Engineer: The target is an NADH-cytochrome b5 reductase-like protein from Tetrapoda, possibly a single domain of it.

Target sequence: SCHSSLSPETFLAFSISAVDKVTKDTYHVRFALPGNSQLGLRPGQHLILRGTVGGLEIQRAYTPISPANAKGYFEVLIKCYQTGLMSQYVGSWRAGDTVFWRGPFGSFFYKPNQYGELLMLAAGTGLAPMVPILQSITDNADDETFVTLVGCFKTFEGIYLKTFLQDQARFWNVRTFFVLSQVSP

Starting binder: SRRRKIKIIIQVDDDFDLEDFLELVIRMLSFLIKKRKNNDDDGDVERLRRIIEILEKILEEKDEEELAKAFGLRRLGKGQFVFEIDDDDDE

Analyst: All structures and outcomes here are computed by a model, with none measured in an assay.

Engineer: In the binder's first strand, Ile9 packs on target Phe108, Leu118 and Met130, and Ile10 on Leu121. Will I9Y+I10T let the binder engage the target more strongly?

Analyst: No, about as strongly in the prediction, so the baseline stays. Tyr9 trades target Leu118 for Pro129 and Ile133, while Thr10 still touches Leu121. Position 9 keeps its backbone hydrogen bonds to target Leu119 and Leu121, so the pairing between the strands appears to tolerate both side chains.

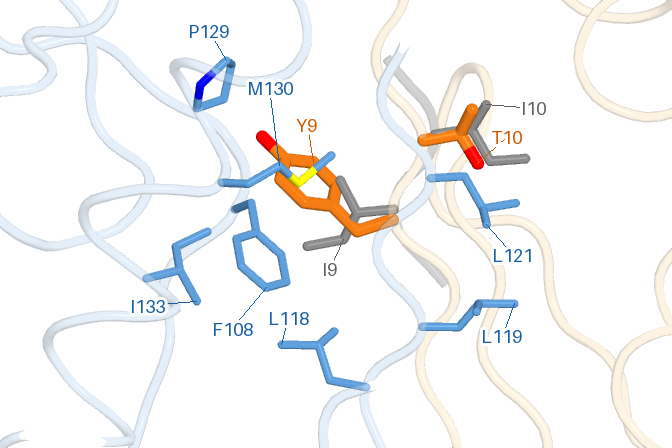
I9Y+I10T near target Phe108, Leu121 and Met130, with old side chains gray, new ones orange and target residues blue. Only one of the repeated predictions is pictured each time, with dashes for its possible hydrogen bonds; the text goes by what most predictions agree on, which may be fewer bonds.

Engineer: On the same strand, Ile6 touches target Glu117 and Ile8 touches Leu119. Comment on whether I6K+I8W favours or disfavours binding.

Analyst: It is predicted to do neither, and is set aside. Lys6 and Trp8 keep the same partners. Binder Arg47 and Arg50 lose their salt bridges to target Glu117, and the lysine forms no replacement despite its charge.

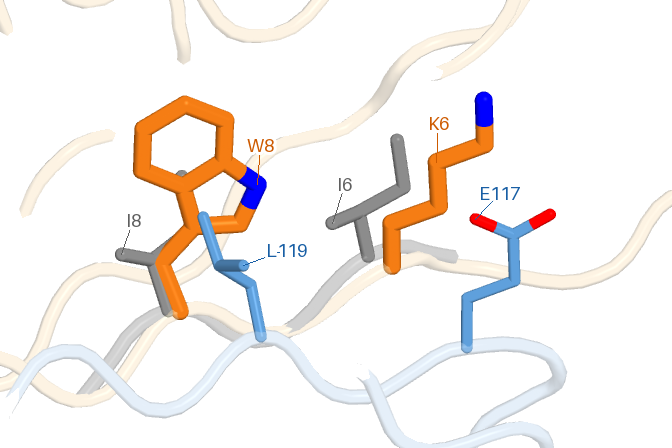
I6K+I8W beside target Glu117 and Leu119.

Engineer: Which direction does affinity move with I8L+I9L? Ile8 rests on target Leu119, and Ile9 on Phe108, Leu118 and Met130.

Analyst: Nowhere; predicted affinity stays put, as does the baseline. Leu8 adds target Leu121, while Leu9 exchanges Phe108 and Leu118 for Met120. These isomers probably just redistribute similar hydrophobic packing.

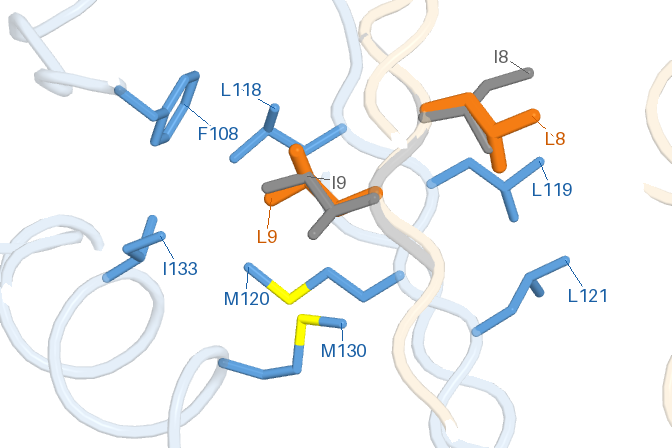
I8L+I9L with target Leu119, Met120, Leu121 and Met130.

Engineer: Phe21, in the binder's first helix, covers target Leu121, Ala122, Ala123 and Cys152. Would F21M be worth keeping for binding purposes?

Analyst: Not especially; computed binding barely changes, so Phe21 stays. Met21 loses the alanines but holds target Leu121 and Cys152. A flexible hydrophobic chain seems an adequate substitute for the ring.

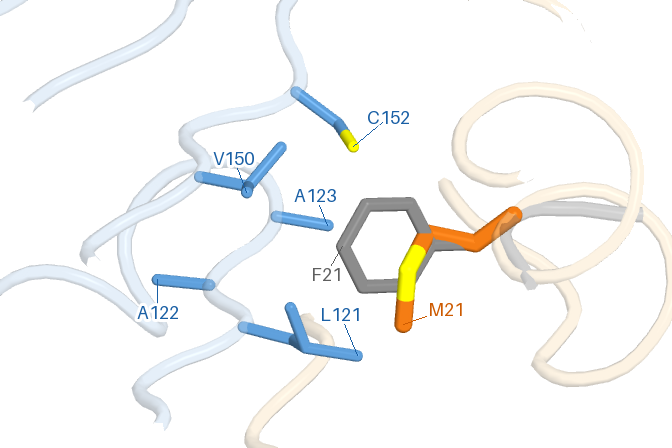
F21M against target Leu121, Ala122, Ala123 and Cys152.

Engineer: Ile51, in the binder's second helix, packs on target Leu119 and Thr148. Does I51Y disrupt the association?

Analyst: No, the model has it promoting association, and this candidate becomes the baseline. Tyr51 retains that packing and hydrogen-bonds to target Glu117, although binder Arg50 loses its salt bridge there. Tyrosine likely suits this border between greasy and charged surface, with a ring for one and a hydroxyl for the other.

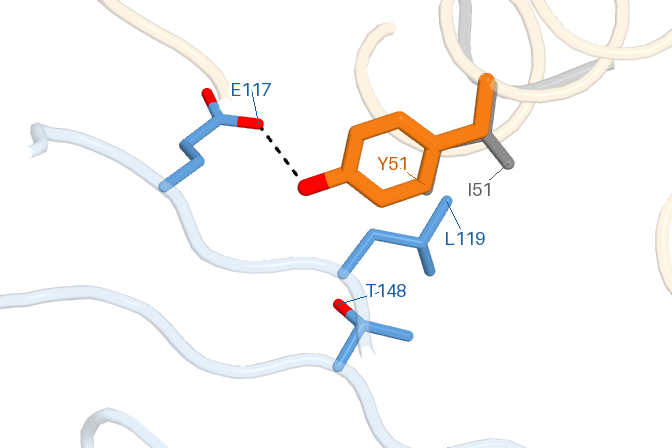
I51Y with target Glu117, Leu119 and Thr148.

Engineer: Ile9 contacts target Phe108, Leu118 and Met130, while Leu76, in the binder's second strand, grazes Ser107 and Phe108. Will I9Y+L76T strengthen engagement?

Analyst: No, modelled strength is about the same, and neither is kept. Tyr9 swaps target Leu118 for Ile133, and Thr76 only brushes Ser107. Again there seems to be room for a ring at position 9, without an evident reward.

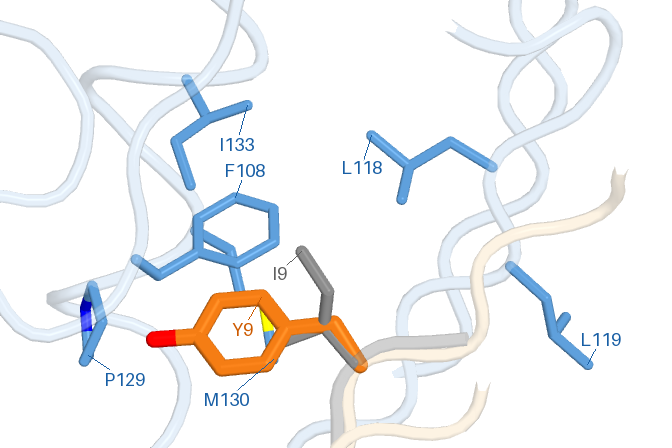
I9Y among target Phe108, Leu118, Met130 and Ile133.

Engineer: Arg47, in the binder's second helix, lies against target Glu117 and Phe146. Does R47K favour or disfavour binding?

Analyst: Neither, according to the prediction, so arginine remains. Lys47 touches the same residues, suggesting that either long, positively charged side chain serves here.

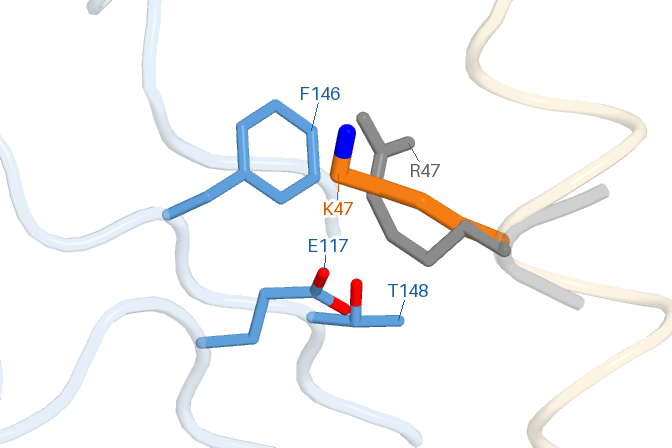
R47K next to target Glu117 and Phe146.

Engineer: Back on the first strand, Ile8 meets target Leu119 and Ile10 meets Leu121. Where does I8V+I10F take the affinity?

Analyst: Predicted affinity holds level, and the baseline is unchanged. The smaller Val8 and larger Phe10 each keep their leucine partner. Both sites seem permissive about size, though opposing effects could be hidden in the pair.

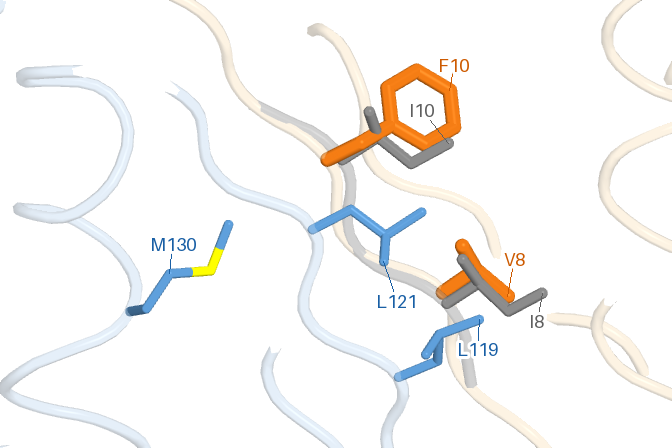
I8V+I10F facing target Leu119 and Leu121.

Engineer: Lys7, in the first strand, packs on target Phe108, Tyr115 and Leu118 and hydrogen-bonds to Tyr115. Leu29, in the first helix, has no lasting target contact. Is K7Q+L29F worth adopting?

Analyst: Yes, predicted binding improves, making this the baseline. Gln7 keeps the packing and backbone pairing but loses the hydrogen bond to target Tyr115. Phe29 reaches target Leu119 and Val150, and binder Arg2 gains contacts with Asn113, Tyr115 and Gly116. The ring may fill spare hydrophobic space, and glutamine may suit its greasy neighbours better than a charge does. Neither mutation appears alone, so the credit stays with the pair.

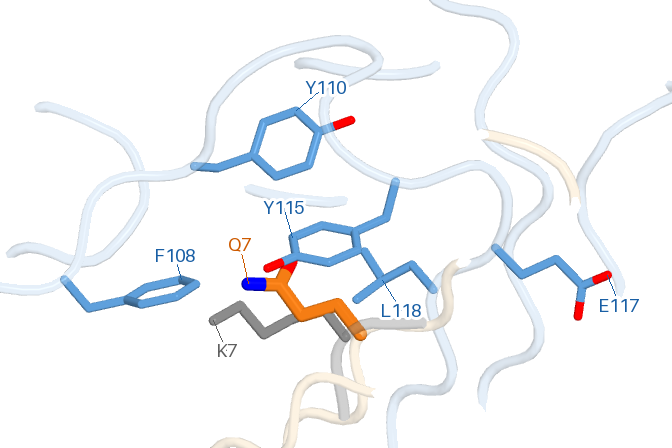
K7Q with target Phe108, Tyr115 and Leu118.

Engineer: Ile6 touches target Glu117. Asp15, in the loop after the first strand, packs on target Tyr81 and forms salt bridges with Lys79 and Lys154, close to the like-charged Asp25. Does I6L+D15F disrupt association?

Analyst: No, computed association is essentially unaffected, and the pair is dropped. Leu6 adds target Leu118, while Phe15 retains only Tyr81, and binder Arg2 loses its contacts. Relief from repulsion by target Asp25, or the added packing, might offset the missing salt bridges.

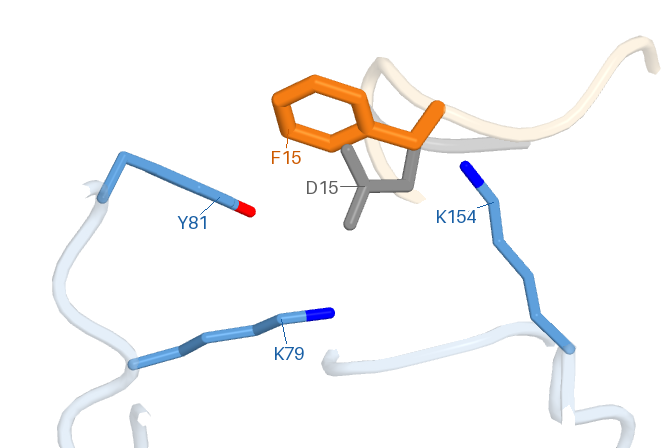
D15F near target Lys79, Tyr81 and Lys154.

Engineer: In the first helix, Leu22 just brushes target Leu121, and Leu24 rests on Ser181. Will L22H+L24M make the binder engage more strongly?

Analyst: No, less strongly in the model, so both leucines stay. His22 has no stable target contact, while Met24 adds target Cys152 and Val179. Binder Arg2 disengages, but it also does so in the previous candidate without a net cost. A more polar residue at position 22 might disturb the helix's packing, though the contacts don't establish which mutation is responsible.

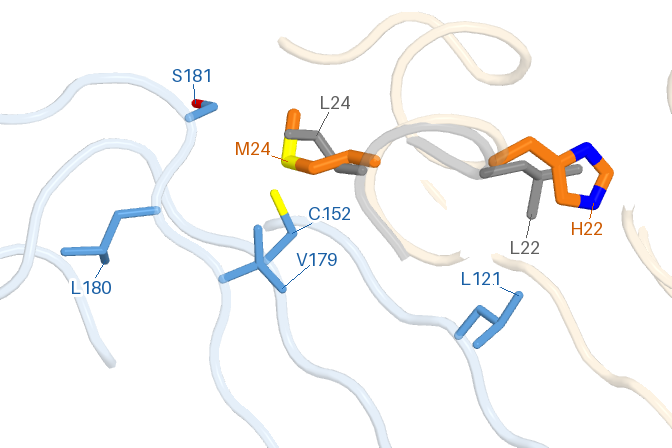
L22H+L24M with target Leu121, Cys152, Val179 and Ser181.

Engineer: Ile10 sits on target Leu121, and Leu24 on Ser181. What does I10L+L24Y do for binding?

Analyst: It neither favours nor disfavours predicted binding, and isn't carried forward. Leu10 keeps its partner, and Tyr24 adds target Val179. The helix can apparently accommodate a ring there, but the extra contact brings no clear benefit.

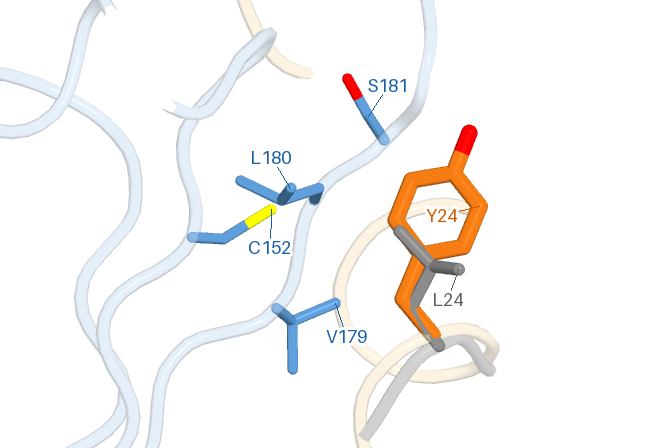
L24Y beside target Val179 and Ser181.

Engineer: With Ile6 on target Glu117 and Leu24 on Ser181, which way does affinity go with I6T+L24F?

Analyst: Downward, in the prediction, so the baseline stands. Thr6 still touches target Glu117, Phe24 adds Val179, and binder Arg2 lets go. Tyrosine makes the same contacts at position 24 without a net penalty, so ring size alone is an unlikely explanation. Threonine may support the start of the strand less well, but the cause is unresolved.

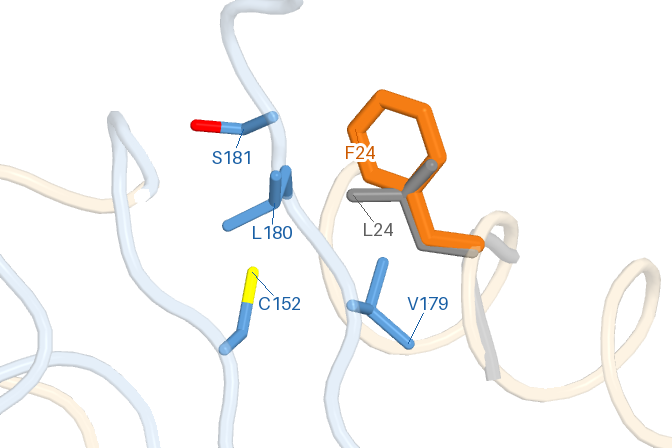
L24F against target Val179 and Ser181.

Engineer: Asp44, in the second helix, makes only glancing contact with target Arg175. Would D44S be worth keeping?

Analyst: Not particularly; modelled binding hardly shifts, and aspartate stays. Ser44 has no persistent target contact. That suggests this peripheral charge pair contributes little, perhaps because water competes for both partners.

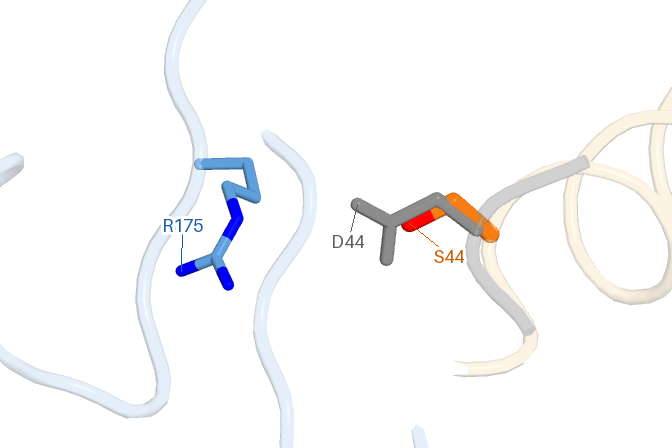
D44S near target Arg175.

Engineer: In the first strand, Ile10 packs on target Leu121 and Val12 on Ala123. Does I10V+V12Y disturb the association?

Analyst: No, predicted association is much the same, and the baseline remains. Val10 and Tyr12 keep those partners. The tyrosine finds no additional target residue, so its extra bulk probably goes unused.

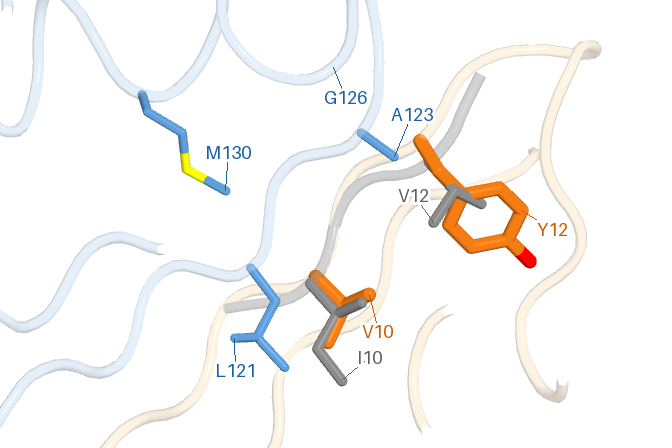
I10V+V12Y with target Leu121 and Ala123.

Engineer: Asp15 pairs with target Lys79 and Lys154, touches Tyr81 and lies near Asp25. Will D15E give stronger engagement?

Analyst: No, computed strength is similar, so it isn't kept. Glu15 retains the salt bridge to target Lys79 and still packs on Tyr81 and Lys154, but loses the bridge to Lys154 and remains near Asp25. Together with the phenylalanine candidate, this suggests that exact charge pairing here is not decisive.

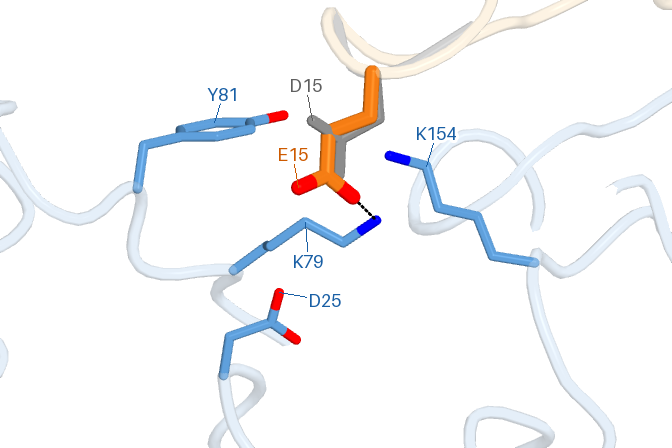
D15E among target Asp25, Lys79, Tyr81 and Lys154.

Engineer: Ile6 contacts target Glu117. Gln11, further along the strand, packs on target Gly126 and Pro129, with backbone hydrogen bonds to Leu121 and Ala123. Does I6L+Q11S favour or disfavour binding?

Analyst: It favours predicted binding and becomes the baseline. Leu6 adds target Leu118. Ser11 keeps the strand pairing, gives up target Pro129 and hydrogen-bonds to the backbone of Gly126. Binder Arg4 engages target Gly116 as Arg2 withdraws. A short hydroxyl side chain plausibly fits well against the target helix at Gly126. I6L brings no gain alongside D15F, which hints at serine's importance, but Q11S is never isolated.

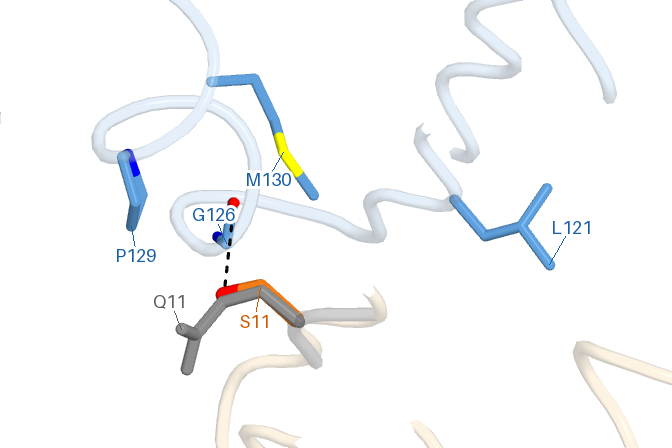
Q11S with target Leu121, Gly126 and Pro129.

Engineer: Lys5, just before the first strand, packs on target Tyr115, and its backbone bonds to Gly116 and Glu117. Ile9 touches target Phe108, Leu118 and Met130. Which direction does affinity move with K5R+I9L?

Analyst: Predicted affinity stays about where it is, so neither is adopted. Arg5 loses target Tyr115 but preserves the backbone bonds, and Leu9 keeps isoleucine's partners. The intact strand pairing may be why these conservative changes matter little.

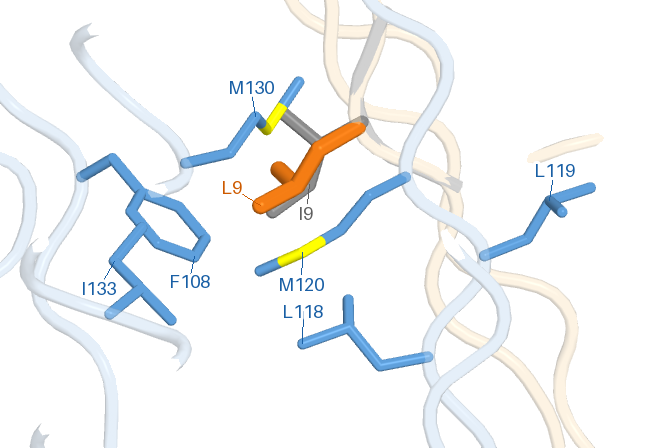
I9L with target Phe108, Leu118 and Met130.

Engineer: Which design is best overall?

Analyst: The one carrying I6L+K7Q+Q11S+L29F+I51Y. Its predicted binding is far better than the starting design's, and its interface is modelled with confidence.

Final binder: SRRRKLQIIISVDDDFDLEDFLELVIRMFSFLIKKRKNNDDDGDVERLRRYIEILEKILEEKDEEELAKAFGLRRLGKGQFVFEIDDDDDE

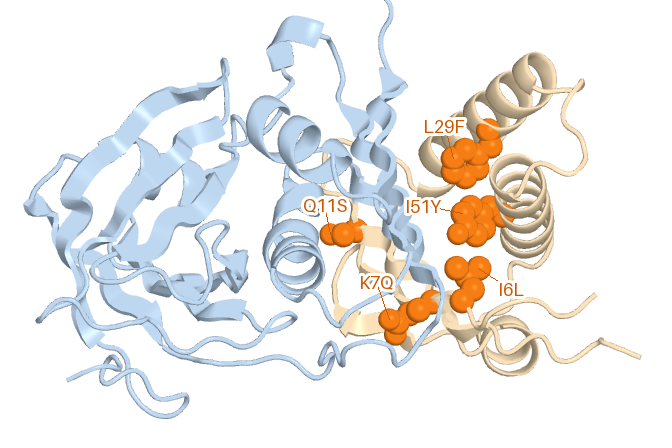
The final complex, with the target pale blue, the binder pale orange and side chains that differ from the start as orange spheres.

Engineer: What does this target want from a binder?

Analyst: The predictions favor a strand whose backbone, across binder positions 5 to 13, pairs with the target from Gly116 to Ala123. Hydrophobic side chains of varied size work at positions 8 to 10, against target Leu119, Leu121, Phe108 and Met130. The favored strand also has Leu6, a neutral Gln7 and a small Ser11 bonding to target Gly126, though each arrives as part of a pair. Binder Asp13 links the following loop to target Lys79 and Thr125, but is never varied.

From the helices, the predictions favor hydrophobic cover over the target's sheet: Phe21 or methionine on target Leu121 and Cys152, the unvaried Met28 and Leu32 on Phe177, and Phe29 on Leu119 and Val150. The clearest single gain is binder Tyr51, which combines packing with a hydrogen bond to target Glu117.

The combinations to avoid are L22H+L24M and I6T+L24F, both predicted to weaken binding despite added contact at position 24. Adjusting the charged residues at binder positions 15, 44 and 47 offers little in these models, as does adding bulk that reaches no new target surface.